Side-chain replacements in a minibinder against thioredoxin

The target is thioredoxin, with the sequence: MAVVELNKESFQKTVTGSDFVIVDFWAPWCGPCRSFAPTYEKVSDDHPNIIFAKVNTEEEREIAQYFQIRSIPTLMIFRENVIIFNQPGALPEGSFRELVQKAGELDMVEVHKQIKEENNST

The starting minibinder has the sequence: SIEELISEAENLLRKAKRAIERMEDPEEERKIYEFMKKVYEEAKEEDSEEAFIFLLMTARVRFNEYFQ

Nothing here has been measured: all structures and effects on binding are computed predictions.

The first mutant makes the binder replacements A51S and M57I, and it is a poorer predicted binder than the start. In the starting design, binder Ala51 only grazes target Gln12, while binder Met57 lies against a largely nonpolar patch of target Val15, Phe78, Asn81, Val82 and Ile83. The mutant cannot be placed reliably on the target, so its contacts cannot show which replacement costs more. The start remains the running best.

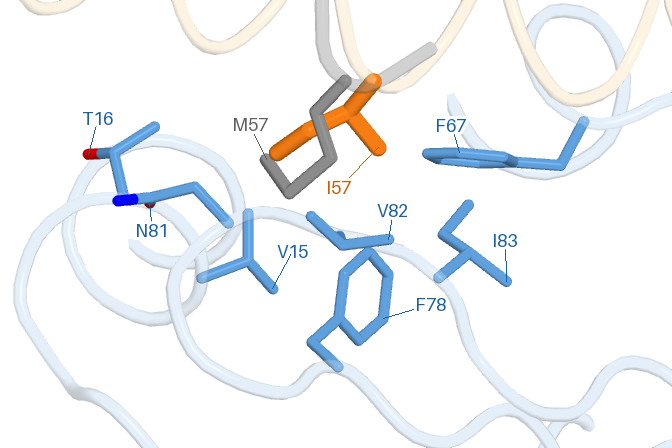
M57I near target Val15, Phe78 and Ile83, with the old side chain gray, the new one orange and target residues blue. Throughout, dashed lines are the polar contacts of just the one model drawn; only those that persist from model to model count as bonds in the text.

F35L with R60I also ranks lower than the start. Binder Phe35, in the second helix, rests on target Tyr66, and binder Arg60, in the third, on target Ile115. The replacements remove an aromatic ring and a positive charge, but with no dependable structure for the mutant their effects cannot be separated.

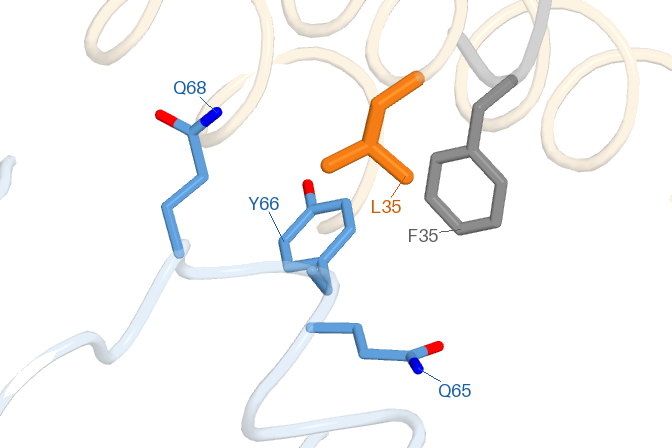
F35L beside target Gln65, Tyr66 and Gln68.

The pair F54T and R60Y is predicted to destabilize the complex. Binder Phe54, on the third helix, sits among target Phe11, Gln12, Val15, Thr16, Tyr66 and Phe67, a pocket whose aromatic walls suit a large nonpolar ring. A small, polar threonine would probably leave it underfilled. That is an inference, since the binding mode is unresolved and the arginine against target Ile115 changes too.

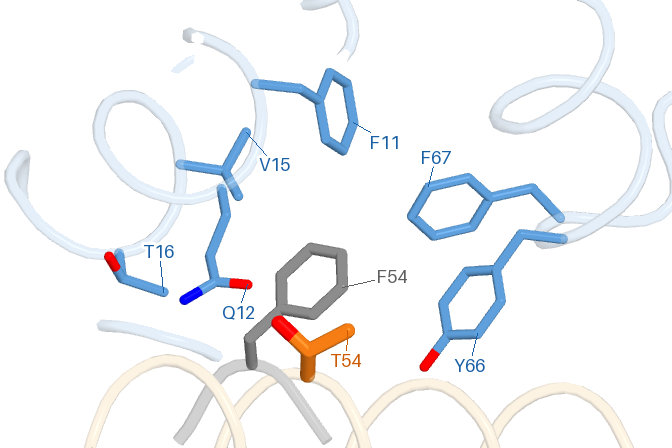
F54T, superimposed on the earlier complex, among target Phe11, Val15, Tyr66 and Phe67.

With R18K and E50L, the modelled interface deteriorates. Binder Arg18, in the first helix, makes no lasting contact, whereas binder Glu50, in the third, hydrogen-bonds to target Gln12 and lies against Lys13 and Thr16. Leucine cannot form that bond, which makes E50L the likelier cause, although no trustworthy complex emerges to confirm it.

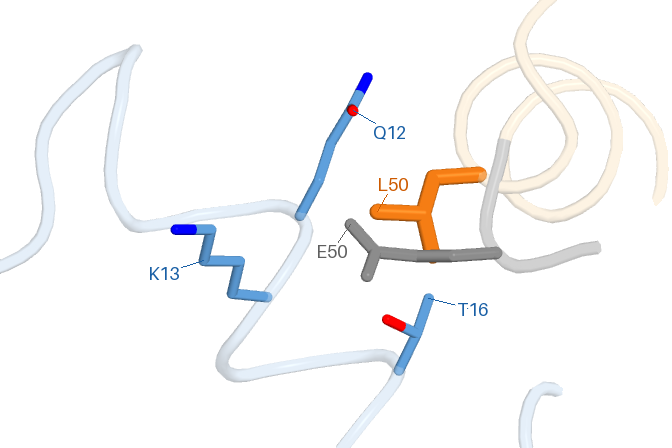
E50L next to target Gln12, Lys13 and Thr16.

Combining F35L with V61H gives a far better predicted binder than the start. Binder Leu35 keeps the contact with target Tyr66 and also reaches Gln65. On the third helix, His61 touches target Ile83 as the valine did and adds a hydrogen bond to target Asn86; a histidine ring offers both a flat face for packing and polar nitrogens. Nearby, binder Arg62 exchanges its packing against target Gln68 for a hydrogen bond, and the binder's own Tyr66 lets go of Gln68. Because F35L has already appeared in a lower-ranking mutant, His61 is the tempting explanation, but neither replacement is tested alone. Both are carried forward in the new running best.

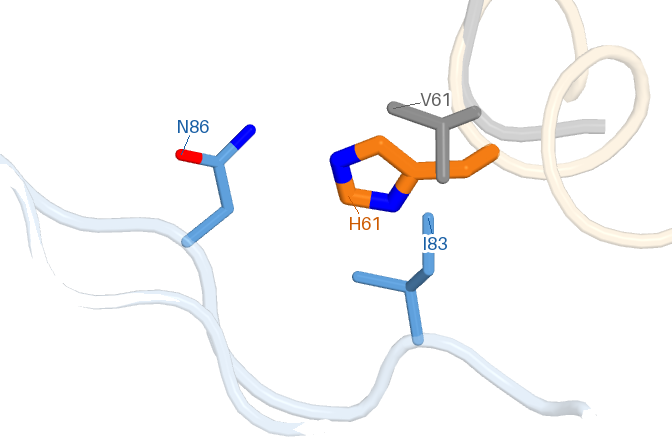
V61H with target Ile83 and Asn86.

On this background, E50N with F54H ranks far lower. Binder Glu50 had been bonded to target Gln12, and Phe54 seated in the pocket by target Phe11 and Phe67. Asparagine shortens and neutralizes the first side chain, and histidine gives the second a smaller, more polar ring. No clear placement is found, plausibly in part because burying polar nitrogens in a nonpolar pocket is costly.

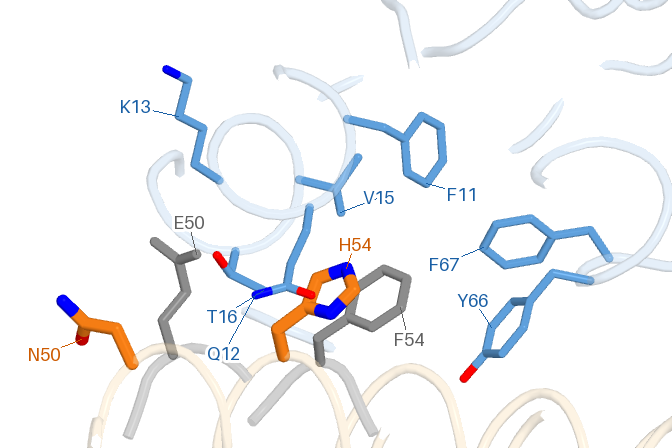
F54H and E50N, overlaid on the earlier complex, with target Phe11, Gln12, Lys13 and Phe67.

M57T and R60I together are predicted to destabilize the complex greatly. In the running best, binder Met57 covers target Phe78, Asn81, Val82 and Ile83, and Arg60 leans on target Ile115. Threonine would offer less nonpolar surface and bring a hydroxyl into that patch. The mutant's geometry is uncertain, however, and R60I, now seen in two lower-ranking mutants, may share the blame.

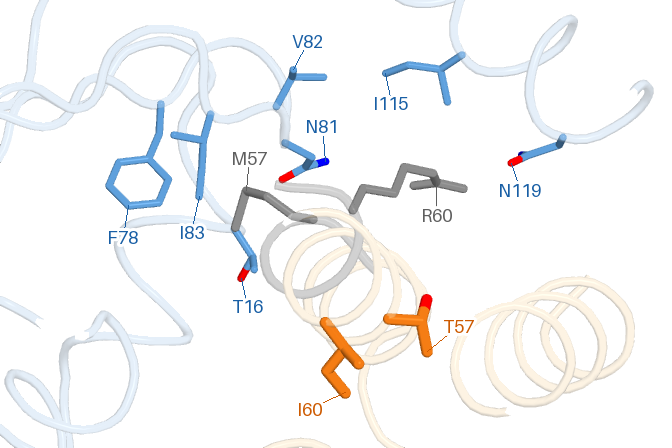
M57T and R60I, superimposed on the earlier complex, near target Phe78, Ile83 and Ile115.

The mutant carrying E28Y and E50W is a far poorer predicted binder. Binder Glu28, on the second helix, had formed a salt bridge with target Arg70, and Glu50 a hydrogen bond with target Gln12, next to Lys13. Bulky neutral rings probably suit these polar, positively charged surroundings less well than carboxylates do, though where they would lie is not reliably predicted.

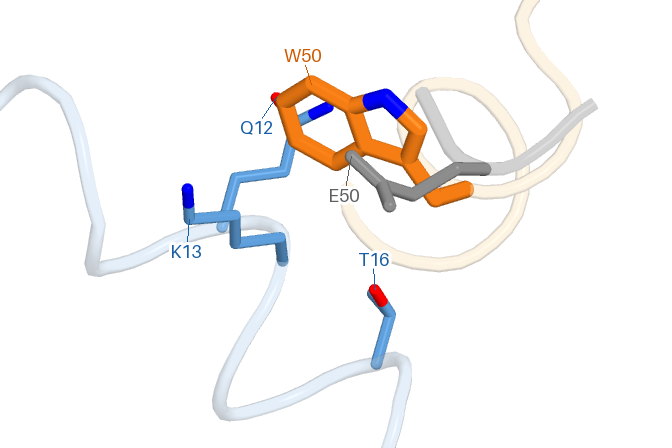
E50W, overlaid on the earlier complex, beside target Gln12, Lys13 and Thr16.

With I53S and F54L, the modelled interface deteriorates sharply and no definite arrangement remains. Binder Ile53 had spanned target Thr16 and Asn81, beside the pocket holding binder Phe54. Serine removes most of that nonpolar surface, and leucine, though hydrophobic, lacks the size and flat face of phenylalanine. Thinner packing at neighbouring positions is a reasonable reading.

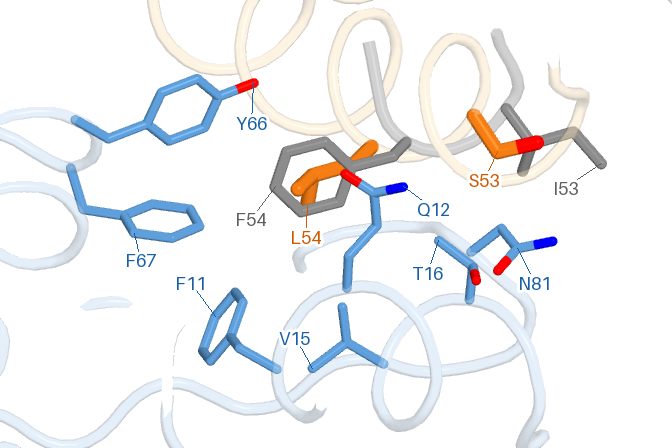
F54L and I53S among target Phe11, Thr16, Phe67 and Asn81.

M57Y paired with H61M ranks far below the running best. A rigid tyrosine may be hard to accommodate where binder Met57 meets target Phe78 and Ile83, and methionine is a poor substitute for His61 in the hydrogen bond to target Asn86. Either could matter; the predicted complex is too uncertain to decide.

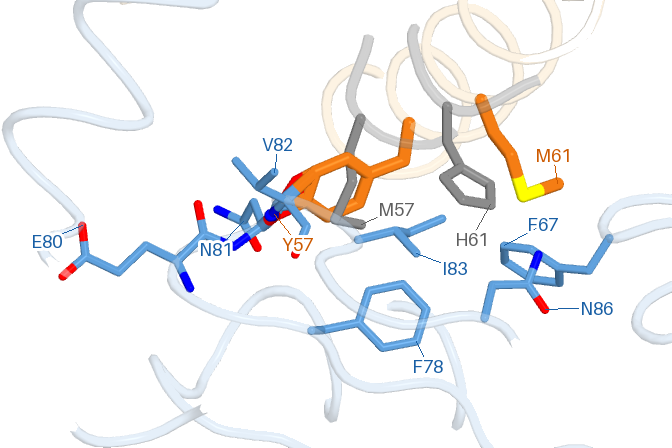
M57Y and H61M near target Phe78, Ile83 and Asn86.

M57I with R62L is predicted to stabilize the complex. Binder Ile57 keeps target Phe78, Asn81 and Ile83, gives up Val82 and picks up Val15 and Phe67, so the branched side chain appears to fit this nonpolar patch well. Binder Leu62 loses the arginine's hydrogen bond to target Gln68 and only skims that residue and target Tyr66. Elsewhere, salt bridges form from binder Lys38 to target Glu62 and from binder Glu42 to target Lys8, and binder Glu8 settles against target Asn119. Binder Met36 loses its packing on target Tyr66, Thr58 its hydrogen bond to the same residue, and Arg60 its packing on target Ile115.

M57I ranks lower when combined with A51S in the starting design, so its partner or background evidently matters, and the gain here belongs to the pair. Both replacements join F35L and V61H in the running best.

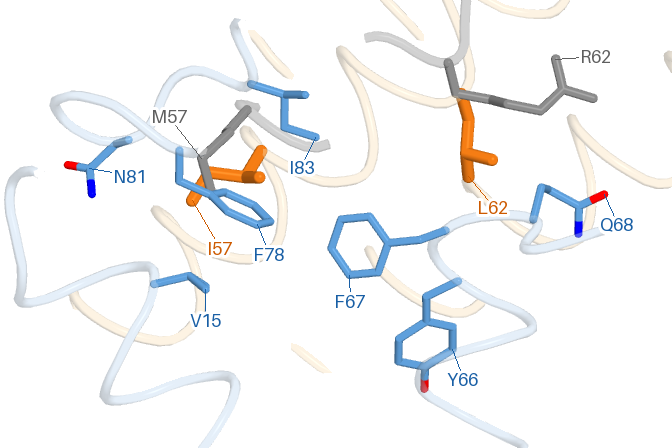
M57I and R62L with target Val15, Phe67, Gln68, Phe78 and Ile83.

Adding F54V and R60H yields a far poorer predicted binder, with no well-defined position on the target. Binder Arg60 by now only brushes target Asn81, Val82, Ile115 and Asn119, whereas Phe54 still fills its pocket. Suspicion therefore falls on valine, which is probably too short to reach the walls that the ring touches.

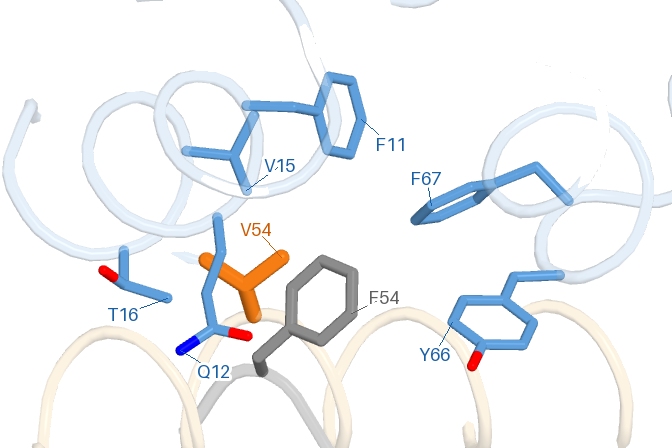
F54V, superimposed on the earlier complex, among target Phe11, Val15, Tyr66 and Phe67.

I53E with F54L likewise ranks far lower. Glutamate puts a charge where binder Ile53 lay against target Thr16 and Asn81, and leucine again takes the ring out of the pocket. The new contacts cannot be read with confidence. Both mutants containing Leu54 fare badly, but both also alter position 53, so the leucine's own cost is unknown.

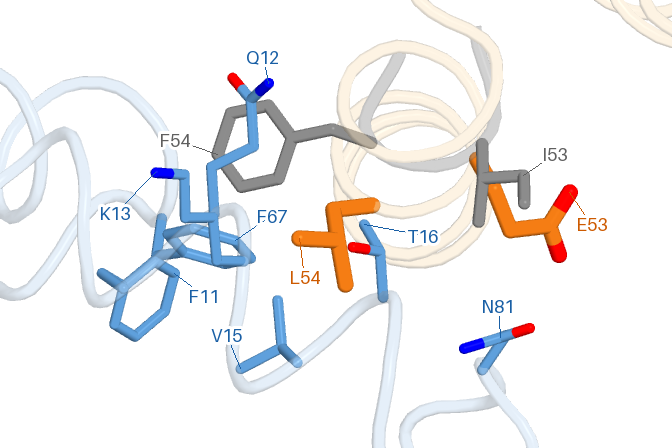
F54L and I53E, overlaid on the earlier complex, near target Phe11, Thr16, Phe67 and Asn81.

Under F54I and I57L, the modelled interface deteriorates greatly. Binder Ile54 still touches target Phe11, Gln12 and Thr16 but no longer reaches Val15, Tyr66 or Phe67. Binder Leu57 retains only target Asn81, losing Val15, Phe67, Phe78 and Ile83. The binder also loses the Lys38 salt bridge, the Glu50 hydrogen bond and the contact of Lys15 with target Thr122. Both new side chains are hydrophobic, which suggests that this surface selects for shape as well as nonpolar character.

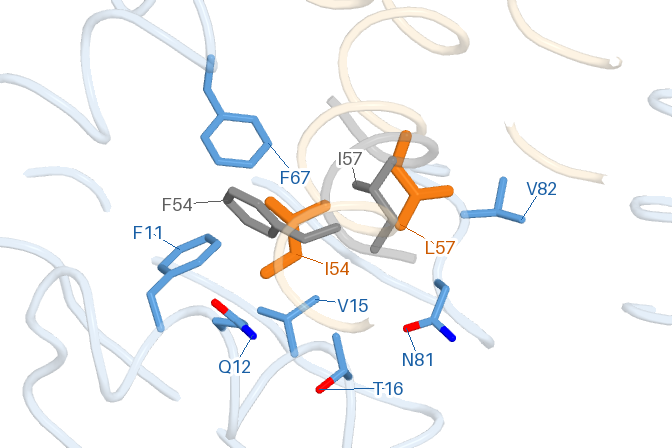
F54I and I57L with target Phe11, Val15, Thr16, Phe67 and Asn81.

A51Q with R60Q ranks about level with the running best. Two binder positions that had hardly touched the target now form hydrogen bonds, Gln51 to target Gln12 and Gln60 to target Asn119. Binder Lys15 also bonds to the backbone of Asn119, and Ile57 reaches target Thr16. In exchange, binder Glu8 loses its hold on Asn119 and Glu42 its salt bridge to target Lys8. The gains and losses seem to cancel, and neither replacement is kept.

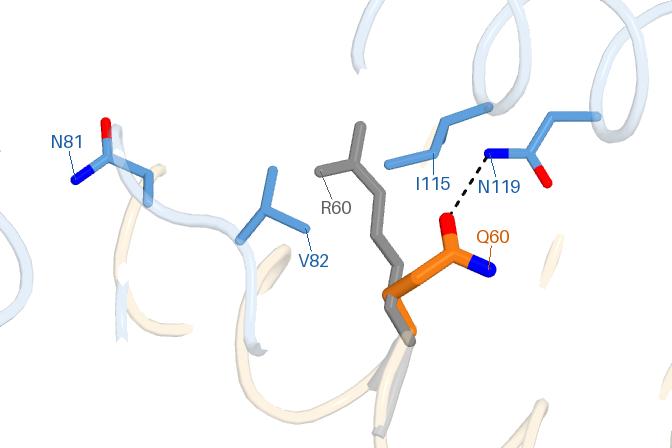
R60Q beside target Asn81, Val82, Ile115 and Asn119.

A51Q with H61D is predicted to destabilize the complex severely. In the running best, binder His61 lies against target Phe67 and Ile83, and its hydrogen bond now goes to the backbone of Phe67. Aspartate would bring a short, charged group against those nonpolar side chains. The mutant has no reliable placement, but as A51Q is tolerated alongside R60Q, H61D is the more probable cause.

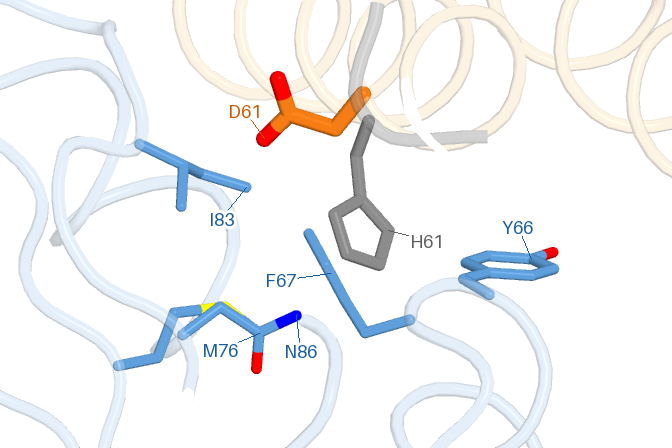
H61D, superimposed on the earlier complex, near target Phe67, Ile83 and Asn86.

I53Y and H61Y make a far poorer predicted binder. Binder Tyr53 keeps target Thr16 but loses Asn81. Binder Tyr61 lies against target Ile83 and Asn86 and hydrogen-bonds to the latter, yet gives up the histidine's contacts with target Phe67. Although binder Arg60 regains target Ile115, Glu42 parts from target Lys8, Glu50 from target Thr16 and Ile57 from target Val15. The larger rings may keep the third helix from seating closely.

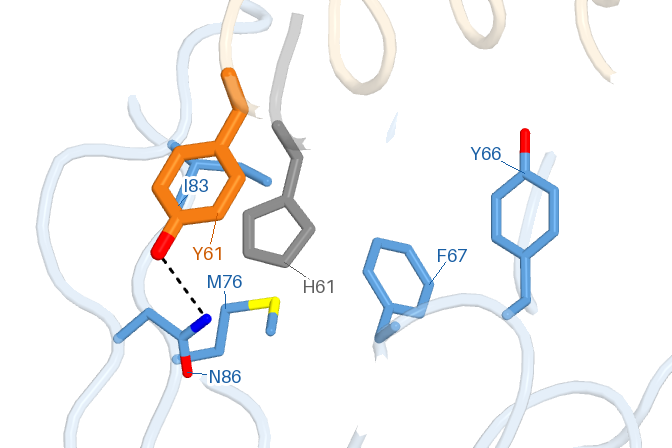
H61Y with target Phe67, Met76, Ile83 and Asn86.

The overall best design carries F35L, M57I, V61H and R62L. It ranks far higher than the start, and its interface is predicted with confidence.

Its sequence is: SIEELISEAENLLRKAKRAIERMEDPEEERKIYELMKKVYEEAKEEDSEEAFIFLLITARHLFNEYFQ

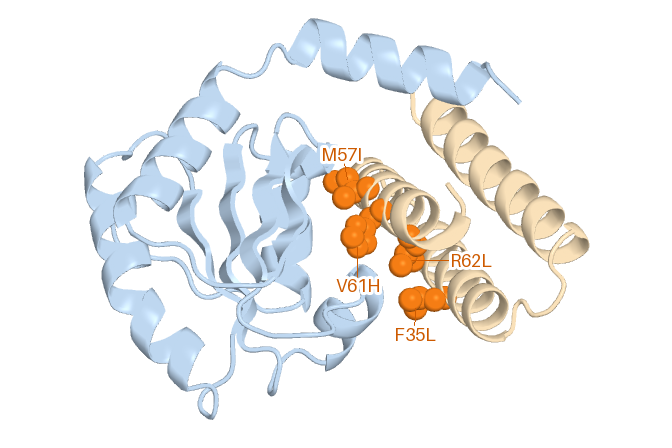
The whole final complex, with the target pale blue, the binder pale orange and side chains that differ from the start as orange spheres.

For this face of thioredoxin, the predictions favor a closely fitted nonpolar core on the binder's third helix. Phe54 occupies the pocket lined by target Phe11, Val15, Tyr66 and Phe67, and every mutant that replaces it ranks lower. Ile53 covers target Thr16 and Asn81, while Ile57, introduced together with Leu62, lies between target Val15, Phe67, Phe78 and Ile83. At position 61 the favored residue is histidine, which packs and hydrogen-bonds at once. On the second helix, Leu35 supplies nonpolar contact with target Tyr66.

Around this core, the favored design has complementary polar groups: binder Glu28, Lys38 and Glu42 pair with target Arg70, Glu62 and Lys8, respectively, although Glu42 also lies near the like charge of Glu62. Binder Glu50 bonds to target Gln12, and binder Glu8 to target Asn119. Further hydrogen bonds from positions 51 and 60 bring no net predicted gain.

Because the replacements all come in pairs, advice on single positions is an inference. With that limit, the predictions argue against smaller or more polar residues at 54; serine, glutamate or tyrosine at 53; threonine, tyrosine or leucine at 57; aspartate, methionine or tyrosine at 61; and giving up the glutamates at 28 and 50.